Q: How does an antibody grip a site that mixes greasy side chains, a strand's exposed backbone and charges of both signs? The target is a bacterial HTH LytTR-type domain-containing protein, and the binder is an Fv.

Target: MQVEVKLDPERKEIGIVVLAPAPSPELDELVRRLEAEQLSPLRGWQEDTMTLLPQSQLVRCYAQDKRVYATVDGGTVYLLRERLYELEEQLDRGKFVRISNGEIINLDKVTAVDLSLTGTIRMTLGEAGYAYVSRRYVKKIKEALQLERRWTR

Starting binder: VH: EVQLQQSGPGLVKPSQTLSLTCAISGDSITNGIVAWNWIRQSPSRGLEWLGRTYYFDKWKNDYAVSVKSRITINPDTSKNQFSLQLNSVTPEDTAVYYCARRRIKLSSRRRSGPFDVWGQGTMVTVSS VL: QAVVTQPASVSGSPGQSITISCTGTSSDIGEEYTVSWYQQHPGKAPKLIIYEDSKRPSGISYRFSGSKSGNTASLTISGLQAEDEANYYCSSSGGDGSFGGGTKVTVL

Predicted starting complex, target first:
């Protein structure tokens, strides 16, 4: 894929033009990802290899054995060098929420919410499985979700 | 993949009760970020929302004013399905009936979301 | 109840762009509400093509774009193709799921 930069001092914002020979599912996916990209990617590590992780691909960030990891779409896991507290500052606060001392999830990846459980809220993260809101976070999460207001006028 | 499968009779006599069922696969009827809806479509009225049921700490129902006196939507958690009953039908109730999932996007603060999954539709004719 | 209005029909030639409007009051499609668009081919259930005013679900072509300004939402179909011939409905995200009357798109 070729990238060309053209500067135009009369523009108010950065624009992207995608040139393609024909319509395709790959083109549609590229355009969708470009439209969603607004924040700096995270740096994910596998051994000494760094990969840039667009925030739109992140499913969860979690602490395990004194290390912090990210899971992306497709299930790949990367080591992060940030602490969860630092990630809360860097990630899009409209999309990412801390659900416990040890976990941040991407609300865009939540496919189901179970509110019937005592002492927790279970979040389904598509094929990535479950995440559980710890008791201390349940009130904060219920307030942030505002589900009752969203169904009423 | 979430799918909605409708069932029920396609012919109902006037003054009787129209009864349809929507079976859900790939999602739970108690999912707290969705509502389960019935919508009908006729040439004269287009798409018309009839009502919904949803679970948020408890079951709630909302019905369209036009049918509120005649409609009941019941969830069945054991079968993971929900039903429509419309009493005292007339020929004006002839339509294609759809069940549909309406989903809230948690990352958005705006009200409700789209009807993102639809059943296949059931043509119901109200005729003698 | 919320009422949104669409034109009854729109036509265009292959390769052209067409735009369908969806108009209501601020209490119908204002800042707090989102607009979604649905495509329906004859004999089929409606299919979601635009949500949250301008977002496309996975699998929906970039040729479909949505916007909202003031109390009017718009669906634009660029590079019009024969398969785009269908009925199109807008819906406001109000509590009652209000639908427009539908717009028949004809590809000439």
């Amino acid at each position: 894929m070729q990238v060309e930069v053209k500067l135009d001092p009369e523009r108010k914002e950065i624009g992207i033009v995608v040139l393609a020979p024909a319509p395709s599912p790959e083109l549609d996916e590229l355009v969708r990802r470009l439209e969603a990209e607004q924040l700096s990617p995270l740096r994910g590590w596998q051994e000494d290899t760094m990969t840039l992780l667009p925030q739109s691909q992140l499913v969860r960030c979690y602490a395990q054995d004194k290390r912090v990891y990210a899971t992306v779409d497709g299930g790949t896991v990367y080591l992060l060098r940030e602490r969860l507290y630092e990630l809360e500052e860097q990630l899009d606060r409209g999309k990412f929420v801390r659900i416990s001392n040890g976990e941040i999830i991407n609300l865009d990846k939540v496919t189901a919410v179970d509110l019937s459980l005592t002492g927790t809220i279970r979040m389904t993260l598509g094929e990535a499985g479950y995440a559980y809101v710890s008791r201390r976070y349940v009130k904060k999460i219920k307030e942030a979700l505002q589900l009752e207001r969203r169904w009423t006028r | 993949e979430v799918q909605l499968q409708q069932s029920g009779p396609g012919l109902v006599k006037p003054s009787q009760t129209l009864s349809l069922t929507c079976a859900i696969s790939g999602d739970s009827i108690t999912n707290g970020i969705v509502a389960w809806n019935w919508i009908r479509q006729s040439p004269s009225r287009g798409l018309e929302w009839l009502g919904r049921t949803y679970y948020f700490d408890k079951w709630k129902n909302d019905y369209a004013v036009s049918v509120k006196s005649r409609i009941t939507i019941n969830p069945d958690t054991s079968k993971n399905q929900f039903s429509l009953q419309l009493n005292s039908v007339t020929p004006e109730d002839t339509a294609v009936y759809y069940c549909a999932r309406r989903r809230i996007k948690l990352s958005s603060r705006r009200r409700s979301g789209p009807f993102d999954v639809w059943g296949q539709g059931t043509m119901v004719t109200v005729s003698s | 109840q919320a009422v949104v209005t669409q034109p009854a029909s729109v036509s265009g030639s292959p390769g052209q762009s067409i735009t369908i409007s969806c108009t209501g009051t601020s209490s119908d499609i204002g800042e707090e509400y989102t607009v979604s668009w649905y495509q329906q081919h004859p004999g089929k259930a409606p299919k979601l093509i635009i949500y949250e005013d301008s977002k496309r679900p996975s699998g929906i072509s970039y040729r479909f774009s949505g916007s909202k300004s003031g109390n009017t939402a718009s669906l634009t179909i660029s590079g019009l193709q024969a398969e785009d011939e269908a009925n199109y409905y807008c819906s406001s995200s109000g509590g009652d799921g209000s639908f427009g009357g539908g717009t028949k798109v004809t590809v000439l």

A: It has to cover the grease while satisfying the polar groups it buries. All structures and outcomes here are computed, not measured. Binder residues are marked HC (heavy chain) or LC (light chain), numbered sequentially along each, and unmarked residues are the target's. Each trial mutates the template, the best design so far.

Q: The first trial is HC Phe56Tyr, in CDR-H2, where the ring lies against Leu115, Leu147 and Glu148. Is predicted binding better or worse?

A: Better, so it enters the template. Tyrosine keeps those neighbors, and HC Leu106 gains a backbone hydrogen bond to Arg150. The hydroxyl may suit this partly polar patch, though it shows no bond of its own.

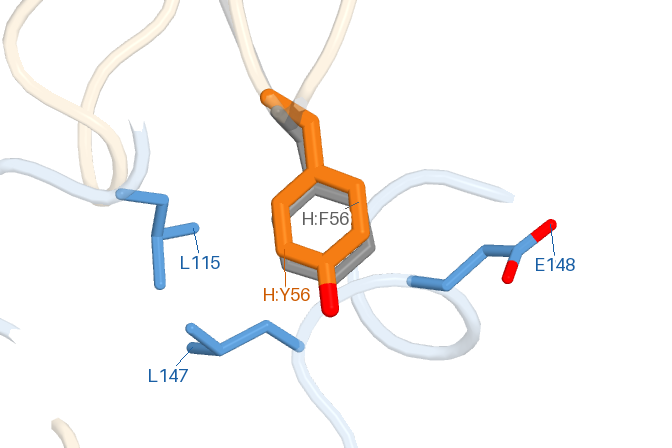
HC Phe56Tyr beside Leu115, Leu147 and Glu148, with the old side chain gray, the new one orange and target residues blue. Each close-up shows one of several predicted models, with close polar atoms joined by dashes; the discussion ignores those that don't recur across predictions.

Q: Take HC Asn31Trp with HC Arg52Val. The asparagine, in CDR-H1, hydrogen-bonds to the backbone of Thr111 and Val113, and the arginine, in CDR-H2, to that of Trp151. Is this a poorer binder?

A: Yes, it is predicted to be far poorer, with no reliable pose. Neither replacement can reproduce the old hydrogen bonding, so either could be responsible.

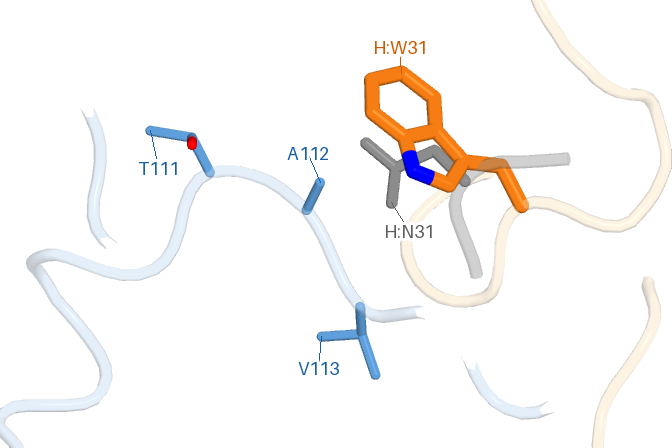
HC Asn31Trp with Thr111, Ala112 and Val113.

Q: HC Ser107, in CDR-H3, touches Lys95 and hydrogen-bonds to Asp108. With HC Ser107Gly, would binding suffer?

A: Yes, predicted binding suffers. Glycine only grazes Ala144, and the loop loses backbone-mediated bonds to Arg149 and Arg150. Removing the hydroxyl probably loosens a loop that gets nothing in return.

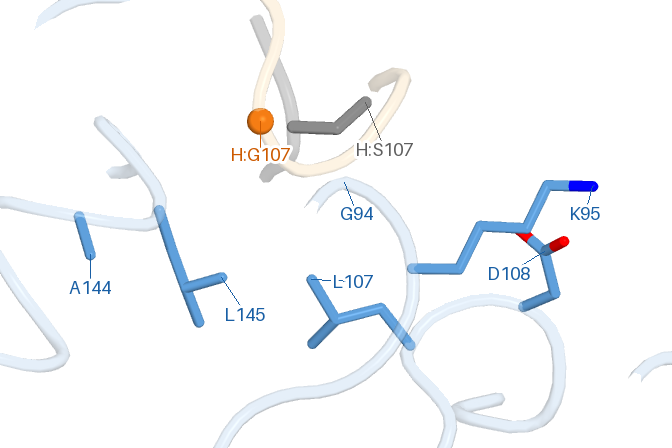
HC Ser107Gly near Lys95, Asp108 and Ala144.

Q: What is the expected outcome of LC Gly95Asp, in CDR-L3, where glycine just brushes Arg153?

A: Likely comparable, so the template stands. Aspartate forms a salt bridge with Arg153, but at the target's chain end, pairing charges may barely repay the cost of shedding water.

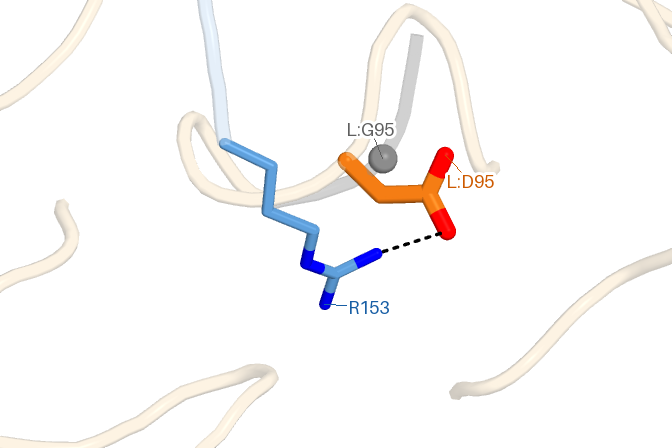
LC Gly95Asp beside Arg153.

Q: HC Gly32 pairs backbone to backbone with Val113, and HC Ile33 rests on Thr111, Ala112 and Val113. Do HC Gly32Met and HC Ile33Leu leave binding better or worse?

A: Worse, by prediction. Methionine keeps the backbone bond and spreads over Val113, Asp114 and Leu115, while leucine adds Val110. However, HC Tyr56 loses Leu115, so the added bulk may displace a useful contact.

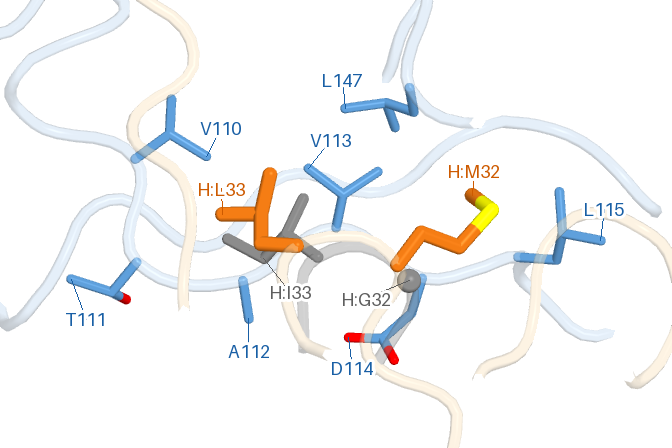
HC Gly32Met and HC Ile33Leu along Val110 to Leu115, with Leu147.

Q: Consider HC Tyr56Lys with HC Ile104Ala. The tyrosine covers Leu115, Leu147 and Glu148, and the CDR-H3 isoleucine meets Arg150 and Trp151. Is the variant a poorer binder?

A: Yes, a poorer one in the model, and its pose shifts. Lysine touches Leu147 and bonds to its backbone, alanine retains only Trp151, and CDR-H3 loses backbone bonds to Arg150. Both mutations remove nonpolar surface that plausibly seats the loops.

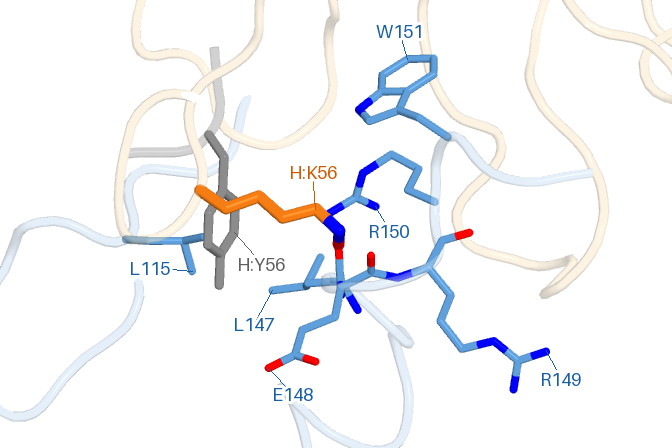
HC Tyr56Lys near Leu115, Leu147, Glu148 and Trp151.

Q: HC Ile33 lies along Thr111 to Val113, and the backbone of HC Ser108 bonds to Arg150. Would binding suffer with HC Ile33Gly and HC Ser108Gln?

A: Yes, severely in the prediction, which finds no dependable pose. Stripping the isoleucine's packing from the strand is a plausible cause, but the larger glutamine could also disturb CDR-H3.

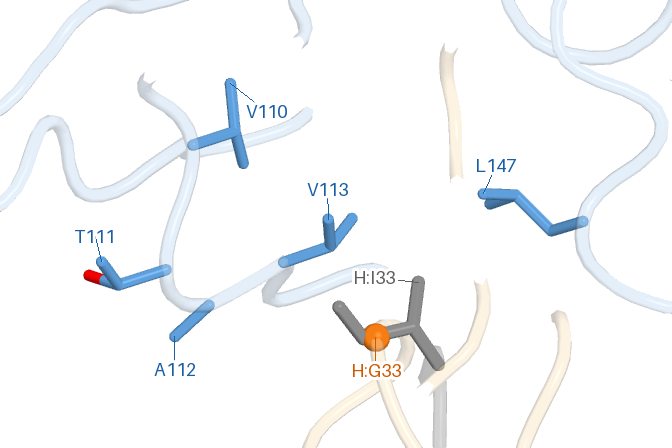
HC Ile33Gly with Val110 to Val113 and Leu147.

Q: Now pair HC Ser107Gly with HC Gly113Lys, both in CDR-H3. The serine contacts Lys95 and Asp108, while the glycine has no steady partner. What is expected?

A: Likely improved, and both join the template. HC Lys113 lies against Trp151 and bonds to the backbone of Arg150, while the backbone of HC Gly107 bonds to Lys95. Other loop bonds to Arg149 and Arg150 disappear. Since HC Ser107Gly alone fares worse, the lysine probably supplies the gain, perhaps by anchoring the loop anew.

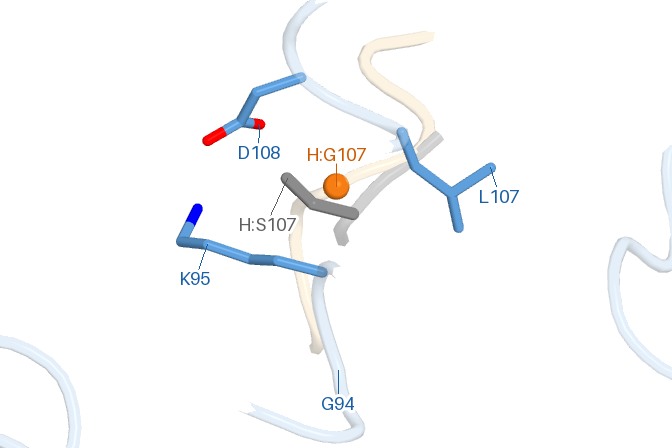
HC Ser107Gly near Lys95 and Asp108, with the old binder laid onto the new pose.

Q: HC Arg103, in CDR-H3, bonds to the backbone of Val110 and touches Thr111. LC Glu31, in CDR-L1, has no lasting contact. Is binding better or worse with HC Arg103Tyr and LC Glu31His?

A: Far worse, as modelled. Tyrosine bonds to the backbone of Thr111 instead, and histidine finds no steady partner. The pose moves, and HC Lys113 loses its bond to Arg150. A rigid ring may fit poorly here, though the histidine cannot be cleared.

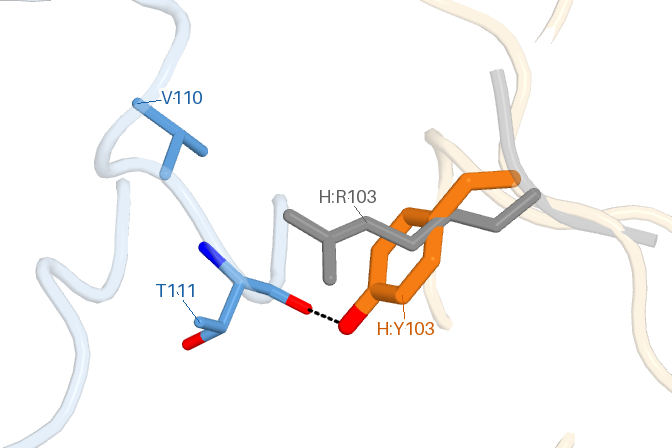
HC Arg103Tyr beside Val110 and Thr111.

Q: HC Asn31 bonds to the backbone of Thr111 and Val113, and LC Asp28, in CDR-L1, forms a salt bridge with Arg153. Do HC Asn31Ser and LC Asp28Tyr make a poorer binder?

A: Yes, a much poorer one by prediction, without a trustworthy pose. Serine is probably too short to bridge the strand as an amide does, and tyrosine removes the charge pairing. Their effects cannot be separated.

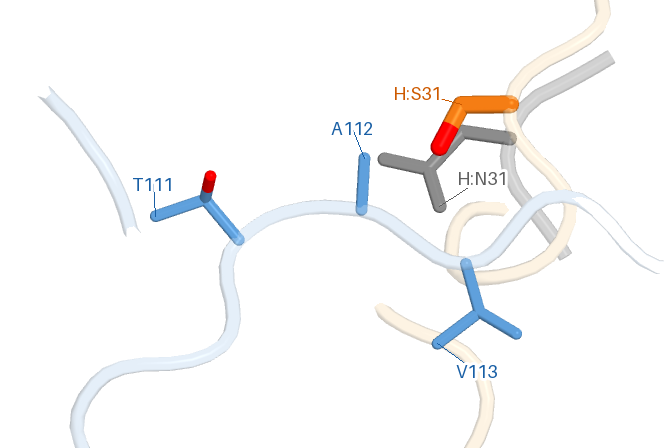
HC Asn31Ser with Thr111 to Val113, the variant laid onto the earlier design's pose.

Q: Would binding suffer with HC Gly32Asp and LC Asp28His? The glycine pairs with the backbone of Val113, and the aspartate with the charge of Arg153.

A: Yes, predicted binding falls sharply, and no convincing pose emerges. The new carboxylate could sit badly near Asp114 and Leu115, while histidine is unlikely to replace the salt bridge.

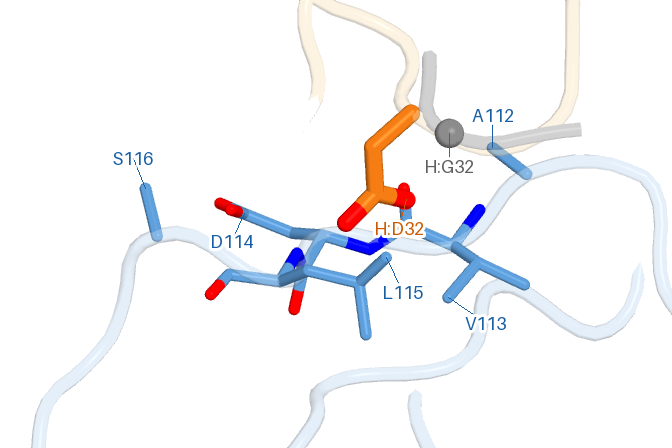
HC Gly32Asp near Val113, Asp114 and Leu115, the variant laid onto the earlier design's pose.

Q: What is the expected result of HC Arg102Leu, in CDR-H3, where arginine lies against Trp151?

A: Likely impaired. Leucine still touches Trp151, and LC Lys55 no longer sits near the like-charged Lys95, so the contacts do not explain the loss. An aromatic ring may simply prefer a cationic neighbor.

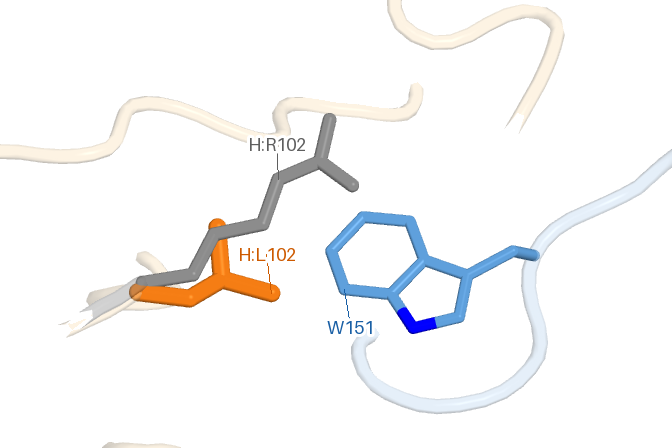
HC Arg102Leu beside Trp151, with the old binder laid onto the new pose.

Q: HC Ile33 now contacts Val110 through Val113 and Leu147, while HC Arg103 engages Val110 and Thr111. Do HC Ile33Met and HC Arg103Glu leave binding better or worse?

A: Much worse in the prediction, with no credible pose. Glutamate cannot donate arginine's hydrogen bond, and flexible methionine may fit less snugly than branched isoleucine. Either could matter.

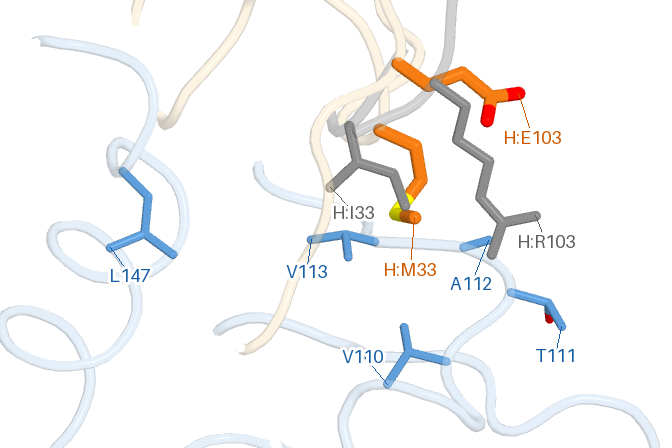
HC Ile33Met and HC Arg103Glu with Val110 to Val113 and Leu147.

Q: Take HC Gly32Ala with HC Lys105Arg. The glycine's backbone bonds to Val113, and the CDR-H3 lysine's to Arg150. Is this a poorer binder?

A: No, it is predicted to bind better and becomes the template. Alanine keeps the backbone bond and nestles against Val113 and Leu115, while arginine only skims Asp108 and Arg150. A methyl group may fill the space without crowding, although neither mutation is tested alone.

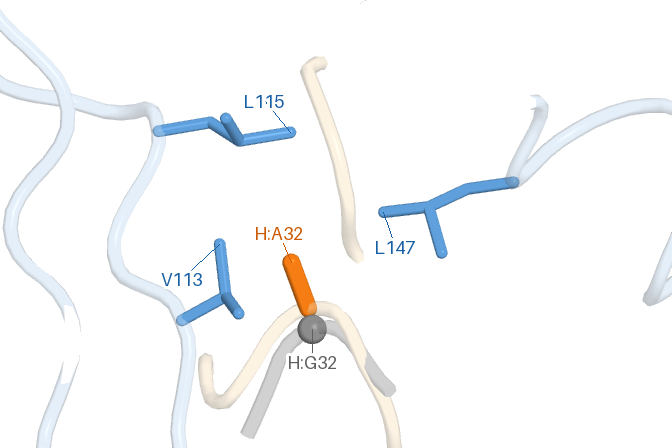
HC Gly32Ala beside Val113, Leu115 and Leu147.

Q: Which design is best overall?

A: That one, carrying HC Gly32Ala, Phe56Tyr, Lys105Arg, Ser107Gly and Gly113Lys. Its interface is confidently modelled, and its predicted binding is far better than the start's.

Final binder: VH: EVQLQQSGPGLVKPSQTLSLTCAISGDSITNAIVAWNWIRQSPSRGLEWLGRTYYYDKWKNDYAVSVKSRITINPDTSKNQFSLQLNSVTPEDTAVYYCARRRIRLGSRRRSKPFDVWGQGTMVTVSS VL: QAVVTQPASVSGSPGQSITISCTGTSSDIGEEYTVSWYQQHPGKAPKLIIYEDSKRPSGISYRFSGSKSGNTASLTISGLQAEDEANYYCSSSGGDGSFGGGTKVTVL

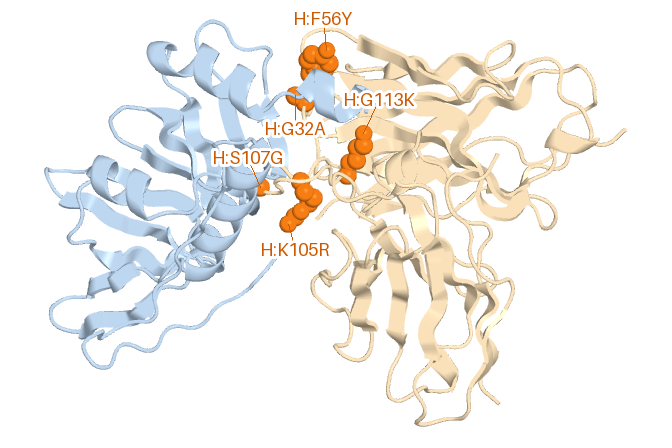
The whole final complex, with the target pale blue, the binder pale orange and side chains that differ from the start as orange spheres.

Q: What does this target want from a binder?

A: Along the Thr111 to Val113 strand, the predictions favor an amide at HC 31 for backbone bonds, a small residue at HC 32 and isoleucine at HC 33. Around Trp151, they favor long cationic side chains at HC 52, 102 and 113, with isoleucine at HC 104. They also favor tyrosine at HC 56 beside Glu148, and arginine at HC 103. HC Leu106 covers Leu107, Val110 and Leu145, though no trial tests it.

They discourage bulk or negative charge at HC 32, trimming the nonpolar contacts, replacing LC Asp28, and glycine at HC 107 without the accompanying lysine. An extra salt bridge to Arg153 brings no clear predicted gain. Many of these preferences come from paired mutations, so they remain inferences for any single position.